Shaping a small binder against a cyanophycinase

How does a small protein grip a surface where greasy side chains lie among charged ones? That is the problem at this site on cyanophycinase from Vagococcus carniphilus. A helix and nearby loops mix leucine, isoleucine and valine with glutamate and lysine, so a binder has to cover hydrocarbon while leaving the charges with water or a polar partner.

Here is the target: MSIRYYFSWFDEGIPNNIATRLKKDVIEKKSLVLISGNPEEEVFESDLIVKKWFSEIGILFDEYHILNNKVTKKDMQNILTEASIIFLCGGYPKIQNEFLVENDLGNTIKSCNSIIIGASAGSMNMSFKWLSSKNTDQVVENTSVVKGIGLDDFYFCTKANQSITDKKLIDELNQNLHDTQTFIAIGESAIRIEDKEIGGYGEIYSLLNQNITKMSPSF

And here is our starting design, a 67-residue minibinder: MARGERSAAFKRLLRSELERFRERFGEAAYAELLRALWEEMQANEDGGIDEEEFRALMARQTAKQEQ

Predicted structure:
Amino acid sequence: MSIRYYFSWFDEGIPNNIATRLKKDVIEKKSLVLISGNPEEEVFESDLIVKKWFSEIGILFDEYHILNNKVTKKDMQNILTEASIIFLCGGYPKIQNEFLVENDLGNTIKSCNSIIIGASAGSMNMSFKWLSSKNTDQVVENTSVVKGIGLDDFYFCTKANQSITDKKLIDELNQNLHDTQTFIAIGESAIRIEDKEIGGYGEIYSLLNQNITKMSPSF
Amino acid sequence: MARGERSAAFKRLLRSELERFRERFGEAAYAELLRALWEEMQANEDGGIDEEEFRALMARQTAKQEQ
């Protein structure tokens, strides 16, 4: 399994500490492949923002691709197999999930040697499972558990404006995902995984079986 | 990163200008604008776009819609 990065959302772009590690990780810069945050649009605003993030930190690629409803399954397969970085963009997590399933992209992404990165909705869909809930900032009437790609056996749960003392969120996670480790990331945060080694940036807590521990930062 | 493209102010300008264009000219024109923005970023040596380039693009796209 290749290197994986789970990002929250970065209002000012990729933080310097993360950028430094990412520059060290990226050996070949053949292509950046964006999995759209809203595949129903030909070009989605958040996809452009992610491309701009890489320009801002000085990582340039020979090719740039957006995978969305305008790209055939055959072309998606060819594009993904050549990717240096596969980036699951932020946007609409449920729509992106349906796109991933409909095109069977999860298996392809797992088999690639690319660095795999997700931000916001993209991080949710990289996870094993994620929670569609009002307490996780989803505009939904009912709580449900959604199956992600499962690049790792946890849920990366981002909360831009909440404290770890949010009992409604913790109770809901314990009720619906009690058997799944959840990393609760407060504010601008990231997790980097290489093999079995997990590194953290920002304020992150691990929740499993009602037990909460704070992750030590390593960036 | 000599380009100075990391300003929160420019990011806010970009979002507000895109939103204003969408409201004024509708979804089809907005889709064309985003496609043009992507192409401009692909053509630039640094893979991005600065404020001057963005404003020029917006002006060209606005003029196209007003024809």

All the structures are computed, and every effect on binding is a judgment from a modelled interface, with nothing measured. Each trial makes one or more replacements in the best design so far.

We begin with Gln42→Lys, in the binder's second helix. The glutamine hydrogen-bonds to the target's Lys51 and rests against its Tyr64. Against the starting design, the variant ties on predicted affinity. Lysine keeps the tyrosine contact but loses the hydrogen bond, which suggests that this bond contributes little. We keep the starting design.

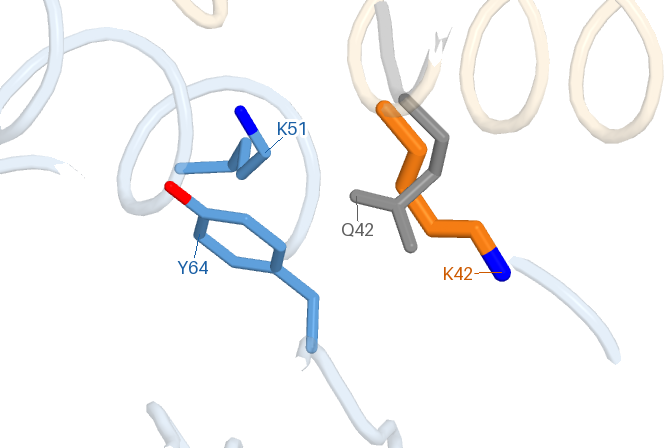
Gln42→Lys beside target Lys51 and Tyr64, with the old side chain gray, the new one orange and target residues blue. Only one of the repeated predictions is pictured each time, with dashes for its possible hydrogen bonds; only those that persist from model to model count as bonds in the text.

Next is Met1→Lys, at the tip of the binder's opening loop, where methionine touches the target's Gly58. There is reason to expect binding that is neither stronger nor weaker. Lysine finds no lasting partner, while binder Ala8 picks up target Glu12. The methionine contact looks dispensable, and our reference stays the same.

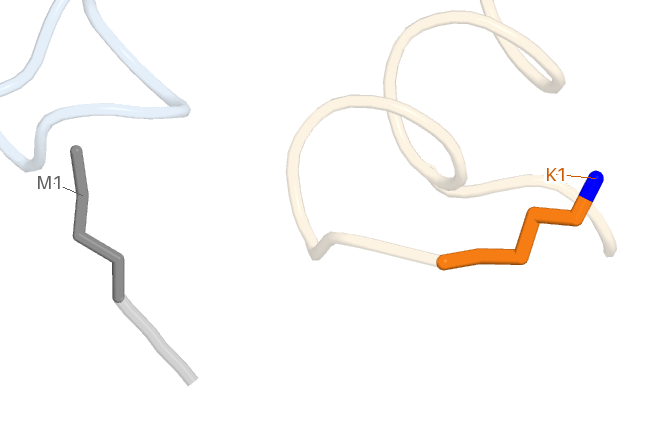
Met1→Lys, with the old binder laid onto the new pose and no target residue near enough to draw.

Now take Arg6→Phe + Tyr30→Asn + Leu34→Val + Gly47→Arg. On the target, Arg6 touches Glu56, Tyr30 hydrogen-bonds to Glu45, Leu34 covers Val43 and Leu48, and the backbone of Gly47 bonds to Lys51. If these are introduced, the computed verdict is impairment. The variant has no reliable placement on the target. Shorter side chains at 30 and 34 may fall short of their partners, but we cannot single out a cause.

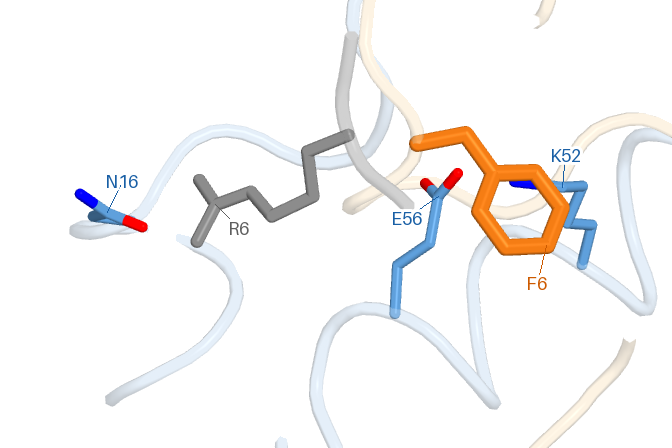
Arg6→Phe laid onto the earlier pose, near target Asn16, Lys52 and Glu56.

Glu5→His changes a residue in the opening loop that has no stable contact with the target. The variant comes out about level with the starting design in predicted affinity. Histidine finds no partner either, so removing the negative charge seems to achieve little, and we leave this replacement behind.

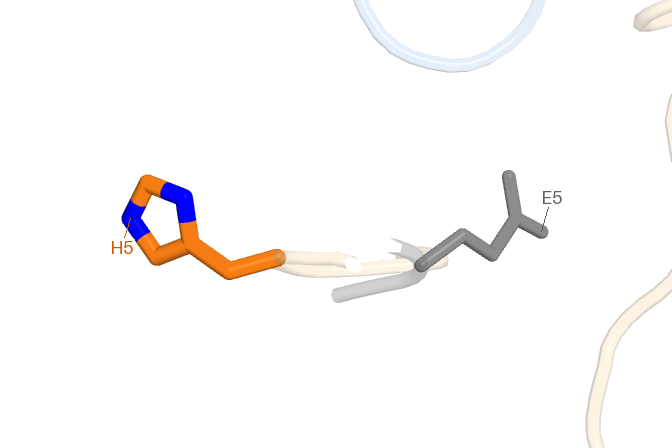
Glu5→His, with the old binder laid onto the new pose and no target residue within drawing range.

Consider Phe10→Tyr + Arg15→Glu + Leu18→Ile + Trp38→Arg. In the binder's first helix, Phe10 lies against target Lys52, Arg15 forms a salt bridge with target Glu45, and Leu18 touches that same glutamate. Trp38, in the second helix, spreads over the target's Leu34, Leu48, Lys51, Tyr64 and Ile66. We can expect this set to weaken binding. No convincing pose emerges. Turning a salt bridge into a meeting of like charges could contribute, as could losing the broad ring, but the trial does not separate them.

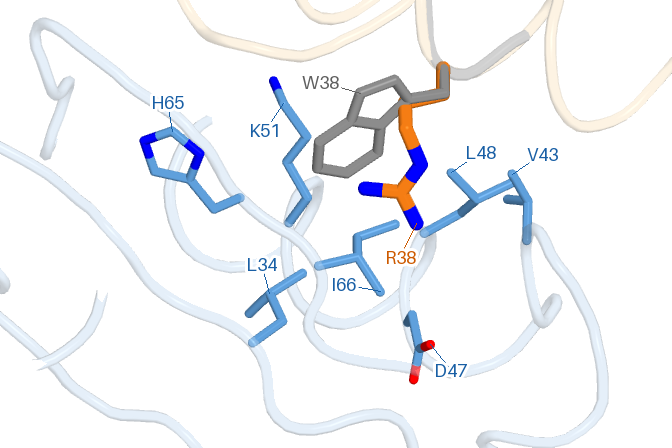
Trp38→Arg laid onto the earlier pose, among target Leu34, Val43, Asp47, Leu48, Lys51, His65 and Ile66.

Leu34→Glu replaces the binder leucine that covers target Val43 and Leu48. With this replacement, the prediction for binding is impairment. The complex is left uncertain. A carboxylate here would face hydrocarbon with target Glu42 and Glu45 nearby, so it probably gives up water only to meet repulsion.

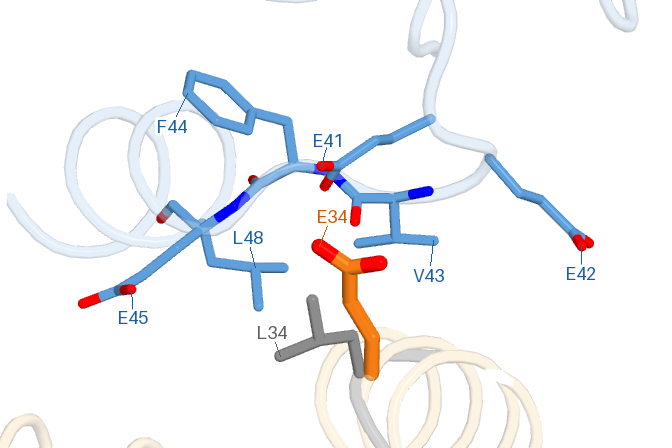
Leu34→Glu laid onto the earlier pose, facing target Glu41, Glu42, Val43, Phe44, Glu45 and Leu48.

Trp38→Ile changes only the binder's tryptophan, which reaches from target Leu48 across to Tyr64 and Ile66. Against the starting design, still our best, the variant loses on predicted affinity. It takes up no dependable position. Isoleucine is hydrophobic too, but presumably cannot fill the space that the ring occupies in this particular pose.

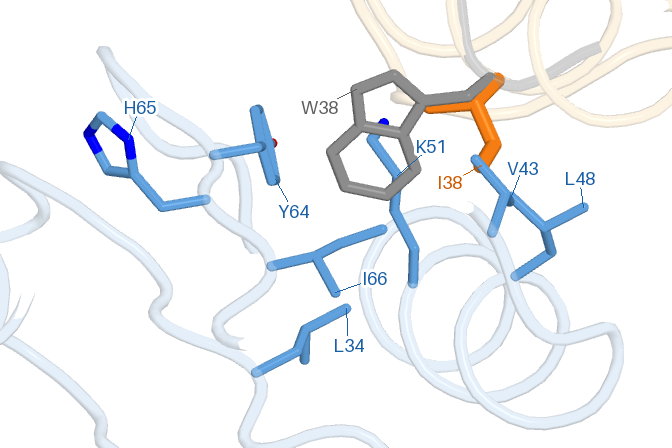
Trp38→Ile laid onto the earlier pose, near target Leu34, Val43, Leu48, Lys51, Tyr64, His65 and Ile66.

With Gln42→Asn we return to the binder glutamine that bonds to target Lys51 and touches Tyr64. There is reason to expect much stronger binding. Asparagine keeps the tyrosine contact and drops the hydrogen bond, just as lysine does, so the local contacts do not explain the gain. Elsewhere, binder Ser7 now bonds to target Glu56 and binder Trp38 reaches target His65. Perhaps the shorter side chain lets the binder settle more snugly. This becomes the best design so far.

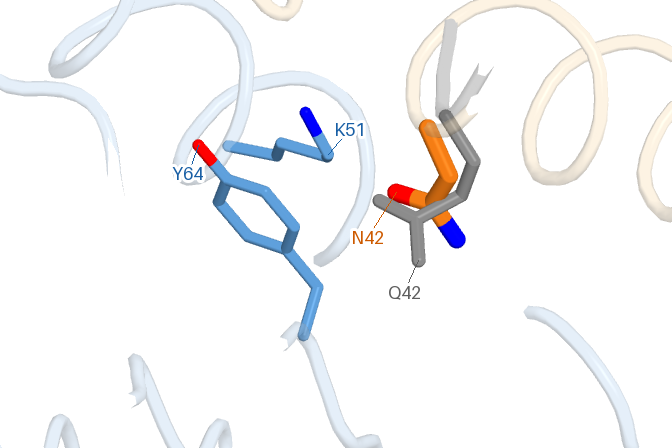
Gln42→Asn beside target Lys51 and Tyr64.

On that background we try Met41→Leu. This second-helix methionine lies against target Lys51 and Lys52, and its backbone bonds to Lys51. If leucine is introduced, the modelled verdict is severe impairment. The binder no longer has a well-defined seat. A likely reason is shape: slender, flexible methionine can run along the hydrocarbon stems of lysines, where branched leucine may not fit.

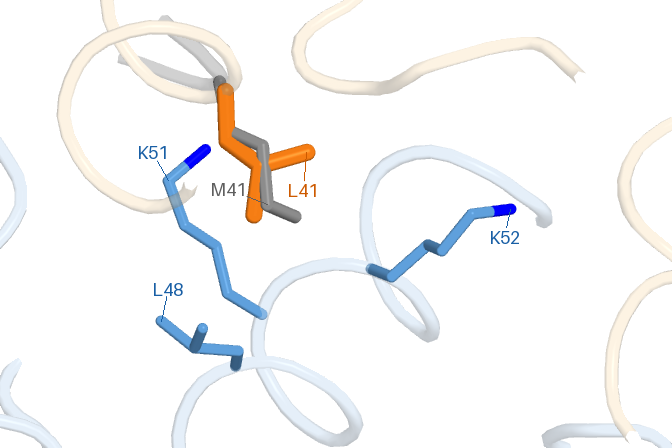
Met41→Leu beside target Leu48, Lys51 and Lys52.

Next comes Arg3→Phe + Leu18→Ile + Trp38→Phe + Asp46→Phe. Arg3 has no regular partner, Leu18 touches target Glu45, Trp38 covers the patch around target Leu48 and Tyr64, and the backbone of loop residue Asp46 bonds to target Ser55. Against the best design so far, the variant loses heavily on predicted affinity. Its placement is too uncertain to read contacts from. Adding rings to loops while shrinking the one at 38 may disturb the fit, though no single replacement can be blamed.

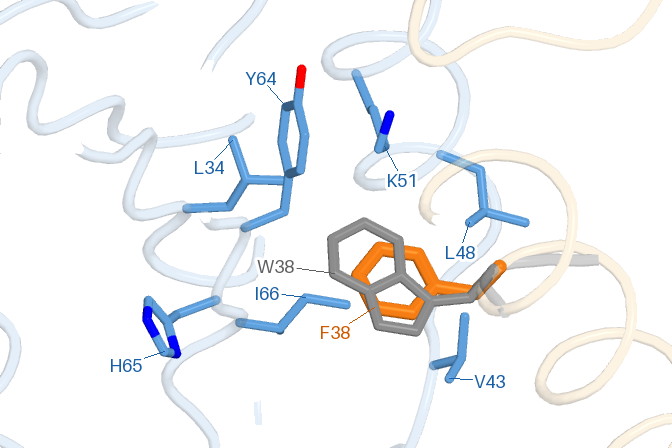
Trp38→Phe laid onto the earlier pose, near target Leu34, Val43, Leu48, Lys51, Tyr64, His65 and Ile66.

In Lys11→Met + Leu34→Gln + Arg35→Val + Leu37→Met, both binder helices change. On the target, Lys11 bonds to the backbone of Asp11, Leu34 touches Val43, Arg35 forms a salt bridge with Glu42, and Leu37 meets Leu48. The expectation is weaker binding. Met11 moves to target Ile49 and Lys52. The other new residues keep their neighbours, but the salt bridge disappears, and binder Leu18 leaves target Glu45. The lost polar bonds and an amide set against valine plausibly outweigh the new packing, and we drop the set.

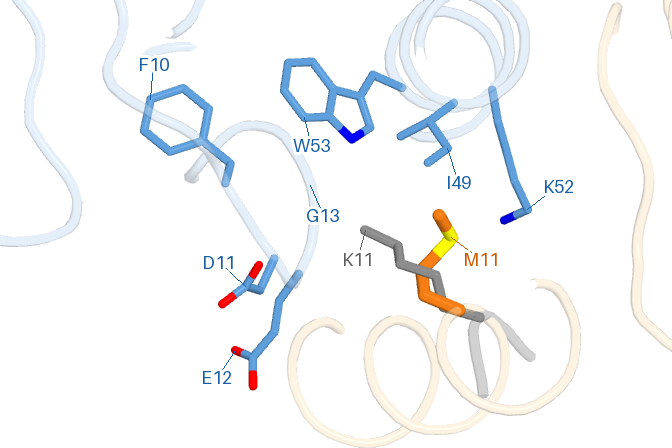
Lys11→Met among target Phe10, Asp11, Glu12, Gly13, Ile49, Lys52 and Trp53.

Glu5→Phe revisits the binder's loop glutamate, which still has no lasting partner. With phenylalanine in place, the computed verdict is a large improvement. Residue 5 gains a backbone hydrogen bond to target Lys52. Binder Ala8 pairs its backbone with that of target Asp11, and binder Phe10 reaches target Leu48 and Ile49, although binder Leu18 leaves Glu45. Since histidine makes no real difference here, losing the charge is unlikely to be the whole story. The more hydrophobic ring may help arrange the loop. We carry Phe5 forward with Asn42.

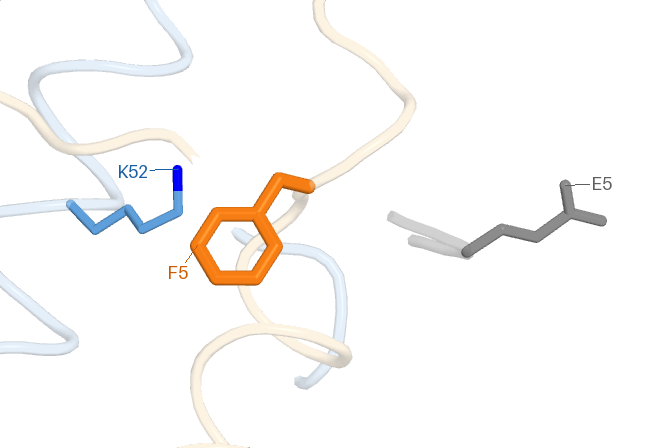
Glu5→Phe near target Lys52, with the old binder laid onto the new pose.

Now consider Lys11→Trp + Leu14→Phe + Trp38→Asp + Asp50→Thr. Lys11 forms a salt bridge with target Asp11 and touches Ile49, Leu14 covers target Leu48 and Ile49, Trp38 holds its broad patch, and Asp50 has no persistent contact. Against the best design so far, this variant wins on predicted affinity.

The pose shifts. Trp11 lies against the target's Glu12, Gly13, Ile49, Lys52, Trp53 and Glu56, and hydrogen-bonds to Glu56. Phe14 meets target Lys52, Asp38 touches only Val43 and Leu48, and Thr50 stays free. Binder Arg6 gains target Gly13 and Ile14, and binder Arg12 forms a salt bridge with Glu12, while the hydrogen bonds from binder residues 5, 7 and 8 vanish. Tryptophan offers both a broad face and a hydrogen-bond donor, so a new anchor at 11 may make up for the one lost at 38. That is an inference, and the whole set goes forward together.

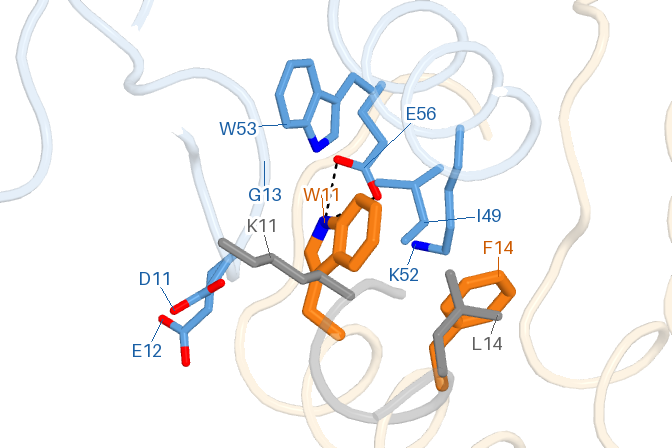
Lys11→Trp + Leu14→Phe near target Asp11, Glu12, Gly13, Ile49, Lys52, Trp53 and Glu56, with the old binder laid onto the new pose.

We then try Phe10→Tyr + Leu34→Thr + Leu37→Ser + Asp46→Asn. On the target, Phe10 touches Lys52, Leu34 meets Val43 and Glu45, Leu37 covers Leu48, and Asp46 touches Ser55 and makes a backbone hydrogen bond to Tyr64. There is reason to expect far weaker binding. No trustworthy complex results. Small hydroxyl-bearing side chains probably cover Val43 and Leu48 poorly, although the other replacements may share the blame.

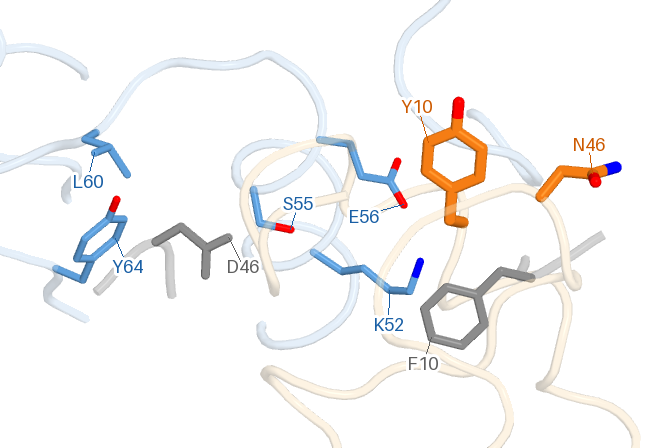
Asp46→Asn + Phe10→Tyr laid onto the earlier pose, near target Lys52, Ser55, Glu56, Leu60 and Tyr64.

Tyr30→Leu replaces the second-helix tyrosine that hydrogen-bonds to target Glu45. If it is introduced, the predicted verdict is a large impairment. Leucine makes no stable contact, and binder Arg6 and Trp11 lose contacts with the target's Glu12–Gly13 loop. Tyrosine's reach and hydroxyl seem to steady the whole pose, so it stays.

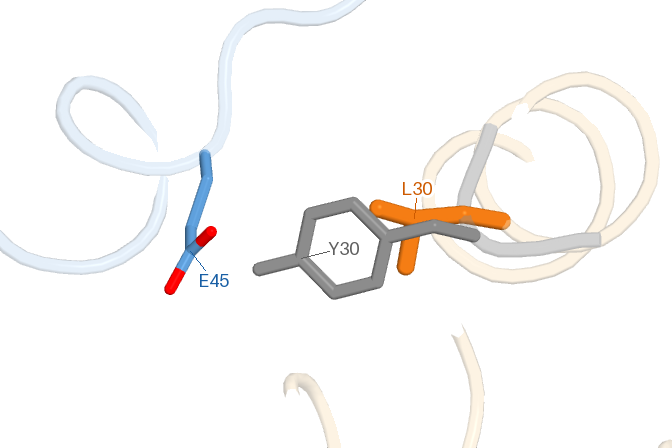
Tyr30→Leu beside target Glu45.

The best design overall therefore carries Glu5→Phe + Lys11→Trp + Leu14→Phe + Trp38→Asp + Gln42→Asn + Asp50→Thr. Its interface is modelled with confidence, and it is predicted to bind far better than the start.

Here is its sequence: MARGFRSAAFWRLFRSELERFRERFGEAAYAELLRALDEEMNANEDGGITEEEFRALMARQTAKQEQ

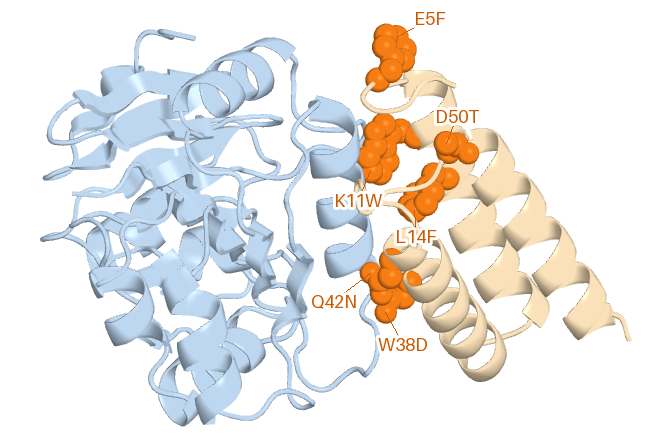
The final complex, with the target pale blue, the binder pale orange and side chains that differ from the start as orange spheres.

So what does this target want? The predictions favor a tyrosine at binder position 30 for target Glu45, a flexible methionine at 41 along target Lys51 and Lys52, and leucine at 34 over target Val43. Leucine at 37 also seems to suit target Leu48, though it is only tested in groups. Short asparagine is favored at 42, where it bonds to target Lys51 in the final pose, and so is phenylalanine at 5, despite having no lasting contact there.

The models also favor a large aromatic anchor, with tryptophan at 38 in the original pose or at 11 in the shifted one, where phenylalanines at 10 and 14 rest on target Lys52. Around the edge, binder Arg6, Arg12 and Arg35 engage the target's acidic loops. The predictions argue against a carboxylate at 34, leucine at 30 or 41, and shrinking residue 38 without supplying another anchor.